The site on heat shock protein 15 posed a mixed chemical problem: acidic side chains lay among amides, leucines and exposed backbone, so a binder had to reconcile charge, hydrogen bonding and nonpolar fit on one surface. The binder was a nanobody, numbered here sequentially along its chain. Every structure and outcome reflects a computer model's reading of the interface, and none was measured in a laboratory.

Target sequence: MRVDKWLWVARFYKTRSRAKAAVLHGKVQVNGTPIKPAKEIQLGDLVSIKEEYFSREFTVQELREQRGSAKVAQTLYEETEESIARTKEAESRRKSNFDSVLRPRAKPSKSDRRALARLKRSGGRAD

Starting nanobody: QVQLQESGGGLVQAGGSLRLSCAASGNTVSKRWFGWYRQAPGKEREFVAAINRNGRIYYADSVKGRFTISRDNAKNTVYLQMNSLKPEDTAVYYCASGGRQYWGQGTQVTVSS

Predicted complex (target, then binder):
Amino acid sequence: MRVDKWLWVARFYKTRSRAKAAVLHGKVQVNGTPIKPAKEIQLGDLVSIKEEYFSREFTVQELREQRGSAKVAQTLYEETEESIARTKEAESRRKSNFDSVLRPRAKPSKSDRRALARLKRSGGRAD
Amino acid sequence: QVQLQESGGGLVQAGGSLRLSCAASGNTVSKRWFGWYRQAPGKEREFVAAINRNGRIYYADSVKGRFTISRDNAKNTVYLQMNSLKPEDTAVYYCASGGRQYWGQGTQVTVSS
């Protein structure tokens, strides 16, 4: 079963075209590897979906051909314990920072990400 | 982190049975997805059976009705009971957890005619 179809059937995306676009834009990995929309998946595959601040990871539990209700879609996957823990840690960090600074409602800009990268590099003090 | 150790492989005649074990450490078996995969020489690793955190069980069509996956939460162990074995079942069998994130070393199963 193609990964772009499965993402749509599992209701990660509202349309198959959006699921295909997400894969093409590198937002989706299977077993730690970027893939093409036509990549065939298997039960137990680890699907990673890139979010703004973190990635969420899901185990493929079922390969259903037809898109059903949201309740049915939730049975097709299981978020990994590591992904759940990572999400909680990221939310705790953001809440702590949010309480001490202004509260942005938009996603961080590319410049915010570059500033964070510079801070990590400057911690080692180069020549 | 999850560490997996397979055991129970060996040589068996066609029509015979084997029981594979996968001892897990670092996480409880009852709260994780576990799967069995196999790899025959010159072939890609293929799915055999799985049990999810809710206890739902899945089988590949090629083994359905012959193989049974189960788990023992007290022993932190997942099993694959393999009955009515065929020469085509000859492979290295791998236990996996966290989807395909964590793997054991594998155990050889050889089915002779």
């Amino acid at each position: 079963m193609r990964v772009d179809k499965w993402l749509w059937v599992a209701r990660f995306y509202k349309t198959r075209s959006r699921a295909k676009a997400a894969v093409l834009h590198g937002k989706v990995q299977v077993n730690g590897t970027p893939i093409k929309p036509a990549k065939e998946i298997q039960l137990g595959d680890l699907v990673s979906i890139k979010e703004e601040y973190f990635s969420r990871e899901f185990t493929v539990q079922e390969l259903r051909e037809q898109r059903g209700s949201a309740k049915v879609a939730q049975t097709l996957y299981e978020e990994t314990e590591e992904s759940i823990a990572r999400t909680k840690e990221a939310e705790s960090r953001r809440k702590s920072n949010f309480d001490s600074v202004l509260r942005p409602r938009a996603k961080p800009s590319k410049s915010d990400r570059r500033a964070l990268a510079r801070l990590k590099r400057s911690g080692g003090r180069a020549d | 982190q999850v560490q997996l150790q397979e055991s129970g492989g060996g040589l068996v005649q066609a029509g015979g049975s084997l029981r594979l074990s996968c001892a897990a450490s670092g996480n409880t078996v009852s709260k994780r997805w576990f799967g069995w995969y196999r790899q025959a020489p010159g072939k890609e690793r293929e799915f055999v059976a799985a049990i999810n955190r809710n206890g739902r069980i899945y089988y590949a069509d090629s083994v359905k009705g012959r193989f049974t996956i189960s788990r023992d939460n007290a022993k932190n162990t997942v099993y694959l009971q393999m009955n009515s074995l065929k020469p085509e079942d000859t492979a290295v069998y791998y236990c996996a957890s966290g989807g395909r994130q964590y793997w054991g070393q594998g155990t050889q199963v050889t089915v002779s005619s």

The first round put valine in place of Gly99 and asparagine in place of Gln101, both in the binder's CDR3; the predicted call was worse. Gly99 had grazed the target's Gly44 and Thr59, while Gln101 had rested on its Leu46 and hydrogen-bonded to its Glu82. The variant could not be placed reliably, and neither replacement could be blamed alone.

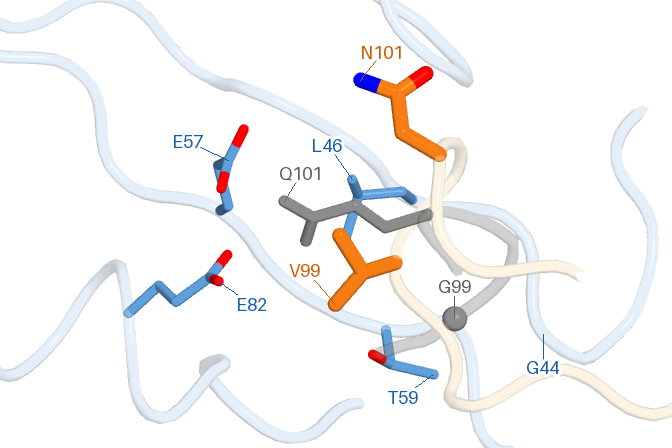
Valine 99 and asparagine 101 are overlaid on the earlier pose near target Gly44, Leu46, Thr59 and Glu82, with old side chains gray, new ones orange and target residues blue. These views use one predicted model apiece and draw its polar contacts as dashes; a bond that most other predictions lack is treated as absent in the text.

According to the model, glutamine in place of CDR3's Arg100 likely left binding unchanged. Arginine had formed a salt bridge with the target's Asp45 and a backbone hydrogen bond with its Gly44. Glutamine instead hydrogen-bonded to target Asn31 and Asp45, perhaps compensating, although binder contacts with Glu81 and Glu82 also lapsed.

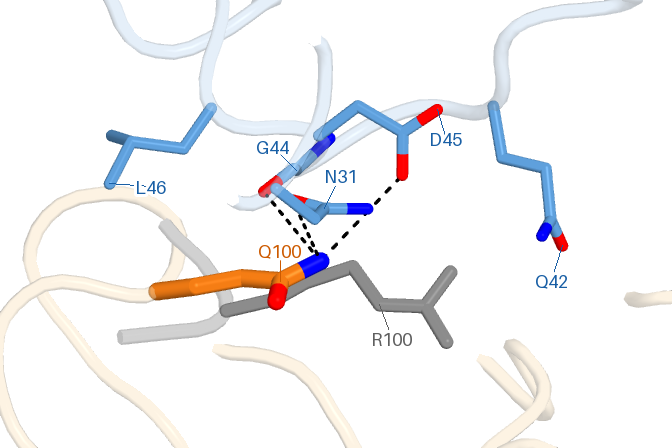
Glutamine replaces Arg100 beside target Asn31, Gly44 and Asp45.

With tyrosine in place of both Arg32, in CDR1, and Arg100, the nanobody was predicted to bind more weakly. The replacements removed the charges paired with the target's Glu81 and Asp45, and no dependable pose emerged.

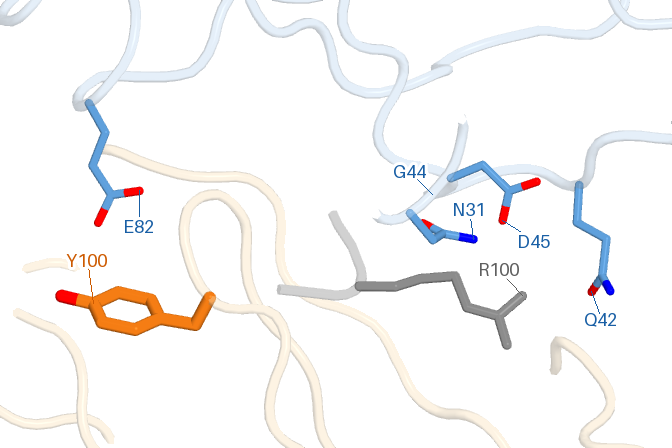
Tyrosine in place of Arg100 is overlaid on the earlier pose near target Gly44 and Asp45.

Given asparagine in place of CDR2's Tyr58, the complex was expected to form about as readily. Asparagine kept the contact with target Leu43 and the hydrogen bond to the Gln61 backbone, giving up only the packing against Gln61. The ring appeared dispensable.

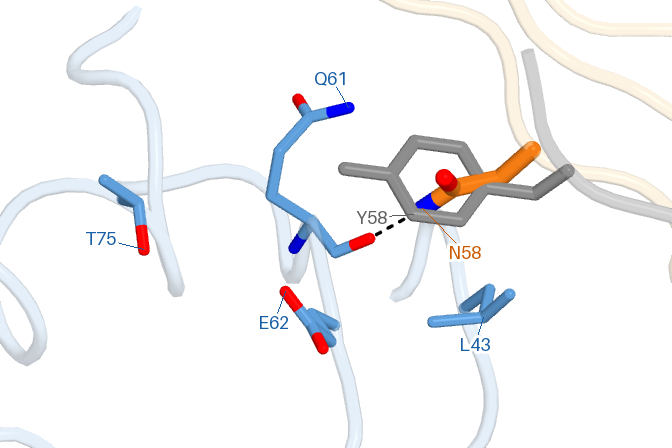
Asparagine replaces Tyr58 near target Leu43 and Gln61.

Glutamine in place of CDR2's Asn52 made the modelled engagement fade. Asparagine had only brushed the target's Gln61 and Glu78, so the contacts did not explain why the longer amide left the pose uncertain.

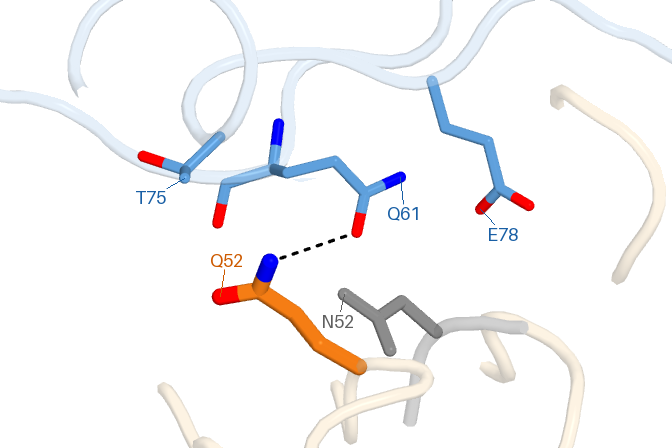
Glutamine replaces Asn52 near target Gln61 and Glu78.

The predicted outcome of arginine in place of CDR1's Lys31 was no real change. Both basic side chains only skimmed the target's Glu81. The starting sequence was still the working design.

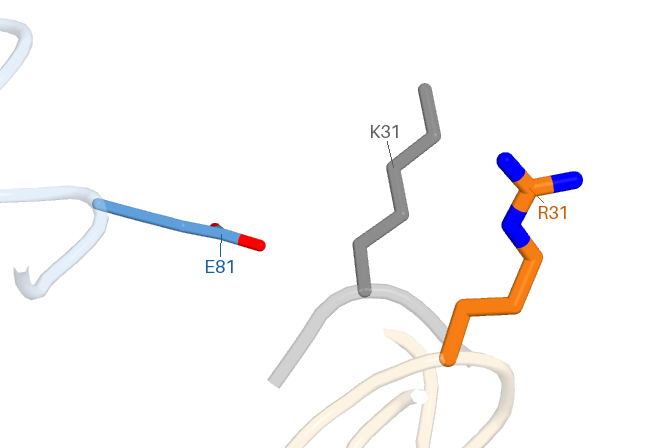
Arginine replaces Lys31 near target Glu81.

Next came phenylalanine in place of CDR1's Trp33, and the computed call was far better. Tryptophan had lain against the target's Gly44 and Thr59; phenylalanine lay against Leu43, Gly44 and Gln61. The binder's Asn52 now hydrogen-bonded to the backbone of target Gln61, and its Arg53 packed against that residue and bonded to it through its own backbone. The smaller ring probably let CDR2 settle closer, outweighing the loss of binder Tyr102's contacts with target Glu82. This became the working design.

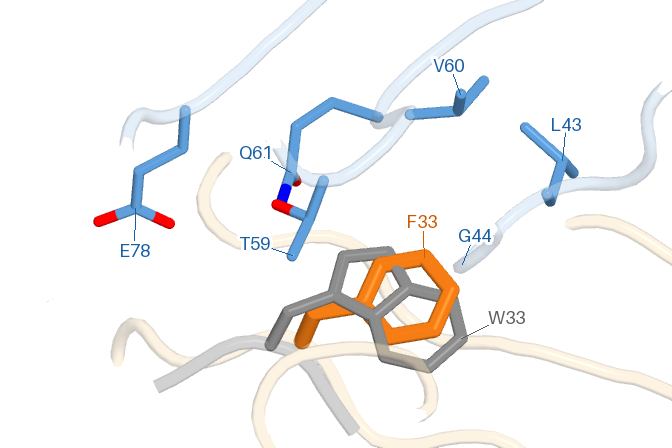
Phenylalanine replaces Trp33 among target Leu43, Gly44, Thr59 and Gln61.

Serine in place of Asn52, the model suggested, greatly diminished binding. Apparently too short to reach the target's Gln61 backbone, serine lost that hydrogen bond, and the neighboring bond from binder Arg53 went too. A new bond between binder Tyr58 and target Glu62 did not make up for them.

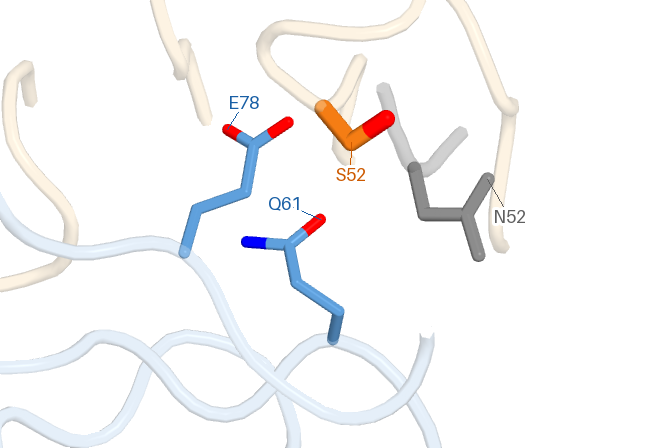
Serine replaces Asn52 near target Gln61 and Glu78.

All told, the variant with arginine in place of CDR2's Asn54 and phenylalanine in place of CDR3's Tyr102 was predicted to bind more strongly. Arginine's long chain lay against the target's Thr75, which asparagine had scarcely reached. Neither ring at 102 held a lasting contact, pointing toward arginine, though this round could not separate them. Both entered the working design.

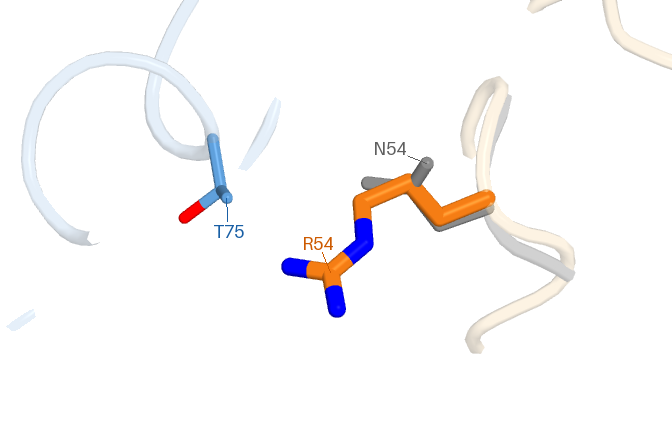
Arginine replaces Asn54 beside target Thr75.

When glutamine was tried in place of Asn52 on this background, the complex was expected to form far less readily. Asparagine now had a hydrogen bond to the target's Gln61 backbone to lose, and the variant found no settled position. With both serine and glutamine faring poorly, the position seemed to need an amide of just the right length.

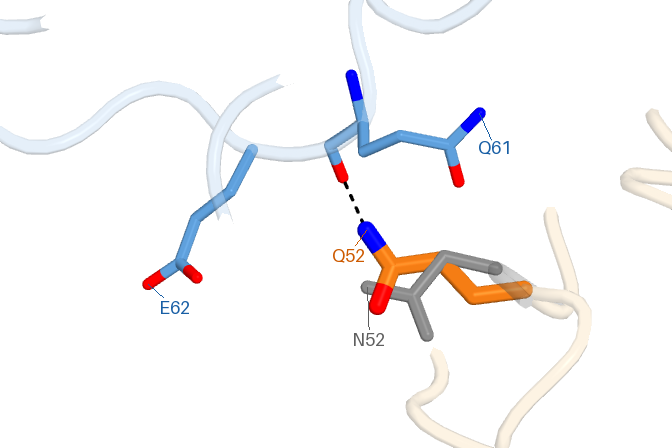
Glutamine replaces Asn52 near target Gln61 and Glu62.

With tyrosine in place of Arg32 alone, predicted engagement fell sharply. A neutral ring could not reproduce the salt bridge to the target's Glu81, and no trustworthy pose remained. Since that bridge had lapsed without penalty in the second round, the ring's shape may have mattered as well as the missing charge.

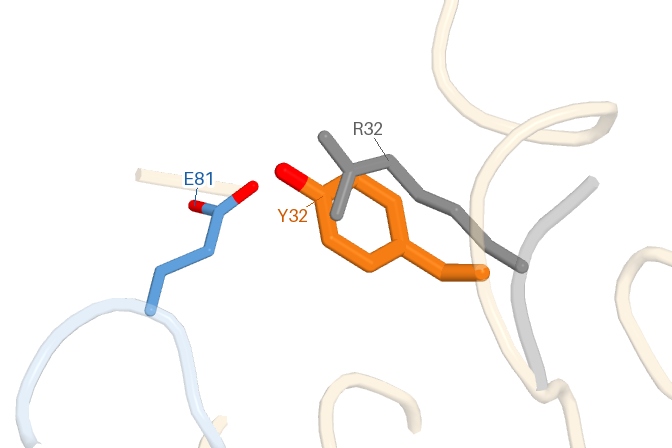
Tyrosine in place of Arg32 is overlaid on the earlier pose near target Glu81.

Alanine in place of Gly99, with phenylalanine in place of Arg100, brought a large computed loss of binding. Arginine had paired with the target's Asp45 and lain along its Gly44 and Leu46; the variant's placement was unresolved. A nonpolar ring beside the carboxylate or crowding at the former glycine could have been responsible.

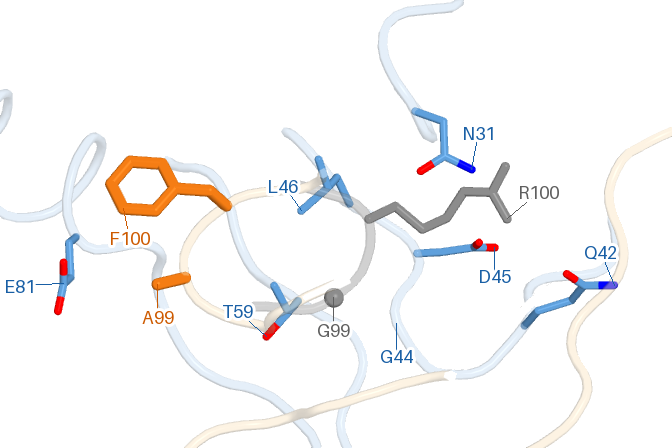
Alanine 99 and phenylalanine 100 are overlaid on the earlier pose near target Gly44, Asp45, Leu46 and Thr59.

For tyrosine in place of CDR2's Arg53 and leucine in place of Gly99, the predicted call was far worse. Arg53 had rested on the target's Gln61 and Glu78, and the model could not position the variant with any assurance. Every Gly99 replacement had now accompanied a loss, but always alongside another change.

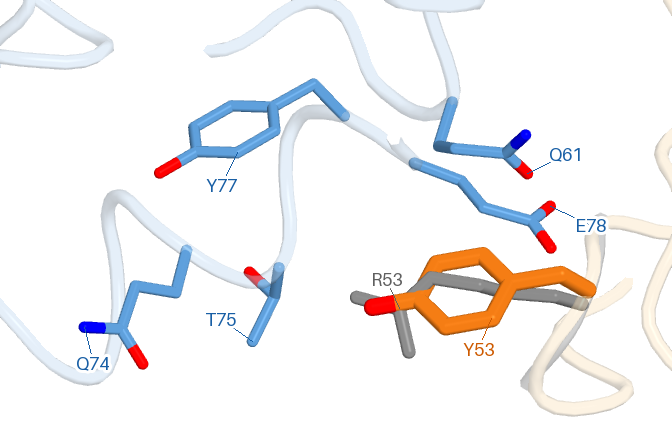
Tyrosine replaces Arg53 near target Gln61 and Glu78.

By the model's account, lysine in place of Arg100 likely enhanced binding. It preserved the salt bridge to the target's Asp45 and the backbone bond to its Gly44, and added a hydrogen bond to its Gln42. Contact with target Leu46 disappeared, as did a backbone bond from binder Phe47 to Gln42. The compact amine may have fitted this polar patch better than the broad guanidinium, and lysine joined the working design.

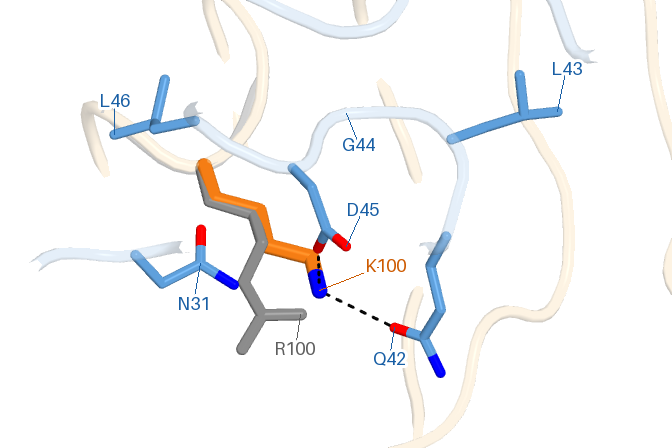
Lysine replaces Arg100 among target Gln42, Gly44 and Asp45.

Retested here, serine in place of Asn52 gave a variant predicted to bind far more weakly. The bonds from binder positions 52 and 53 to target Gln61 again vanished, and this time Arg54 also left the target's Thr75 and Gln101 left its Thr80. Asn52 appeared to steady contacts well beyond its own.

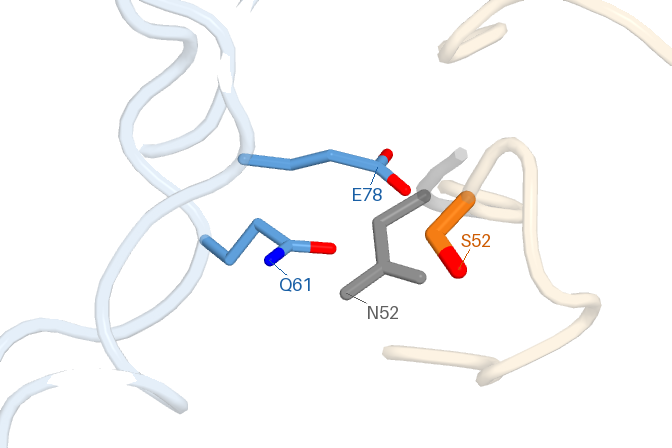
Serine replaces Asn52 near target Gln61 and Glu78, with the old binder overlaid on the new pose.

With asparagine in place of CDR3's Gly98, the complex was expected to form just as readily. Glycine had lightly touched the target's Leu46 and Thr59, and asparagine only grazed Thr59, its amide finding no partner on the target. Glycine stayed.

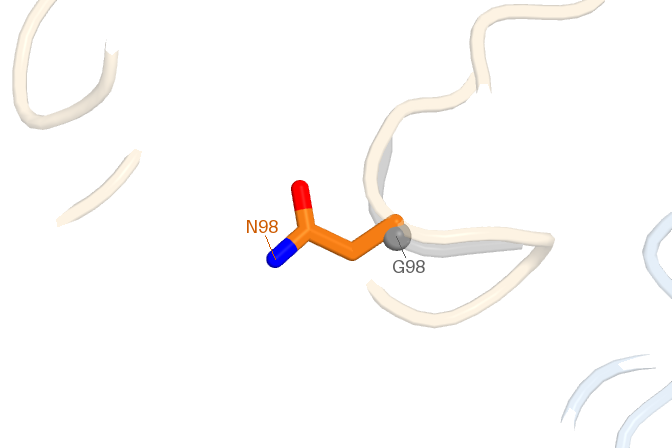
Asparagine replaces Gly98, with no target residue close enough to draw.

Restoring tyrosine in place of Phe102 left modelled engagement steady. Neither ring held on to the target, which supported crediting the ninth round's gain to Arg54. Phenylalanine was retained.

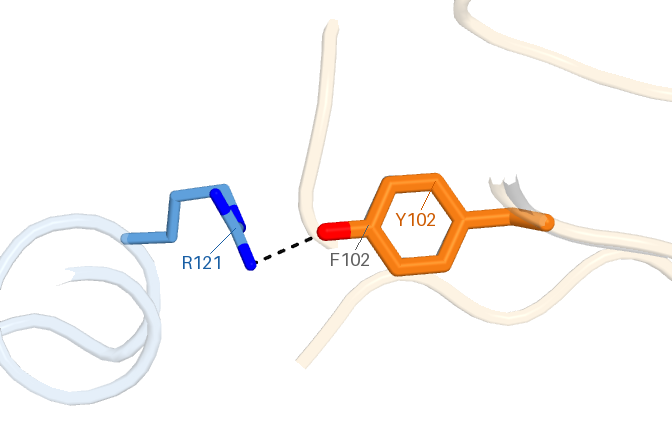
Tyrosine replaces Phe102, with target Arg121 drawn and the old binder overlaid on the new pose.

The best design overall carried phenylalanine in place of Trp33, arginine in place of Asn54, lysine in place of Arg100 and phenylalanine in place of Tyr102. It was predicted to bind far better than the start, through an interface the model was confident in.

Final nanobody: QVQLQESGGGLVQAGGSLRLSCAASGNTVSKRFFGWYRQAPGKEREFVAAINRRGRIYYADSVKGRFTISRDNAKNTVYLQMNSLKPEDTAVYYCASGGKQFWGQGTQVTVSS

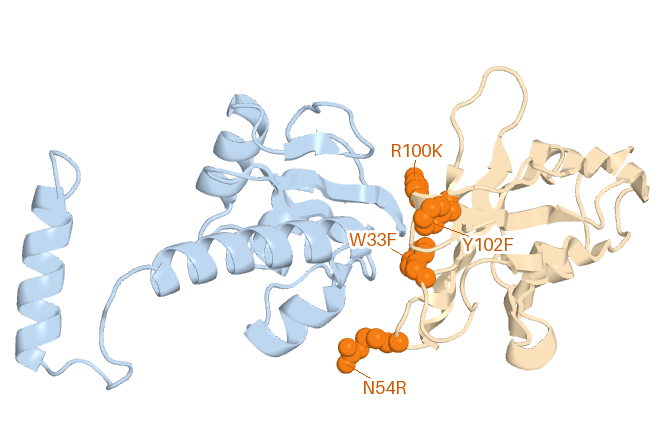
The whole final complex shows the target in pale blue, the binder in pale orange and the changed side chains as orange spheres.

The predictions favored a close fit around the target's Leu43, Gly44 and Gln61. On the binder, that meant phenylalanine rather than tryptophan at 33 and asparagine at 52 to reach the Gln61 backbone, supported by framework Tyr37 bonding to the Leu43 backbone and Phe47 resting on Gln42 and Leu43. Around this center they favored long basic side chains: Arg32 for target Glu81, Lys100 for Asp45 and Gln42, and probably Arg54 along Thr75. Arg53 and Arg56 paired with target Glu78 and Glu62, though neither was tested alone. Binder positions 31, 58, 98 and 102 tolerated the alternatives tried without gaining from them.

The clearest things to avoid, by these predictions, were serine or glutamine at 52 and tyrosine at 32. Aromatic rings at 53 or 100, a shorter amide at 101 and any side chain at 99 remained suspect, having appeared only in paired replacements that lost ground.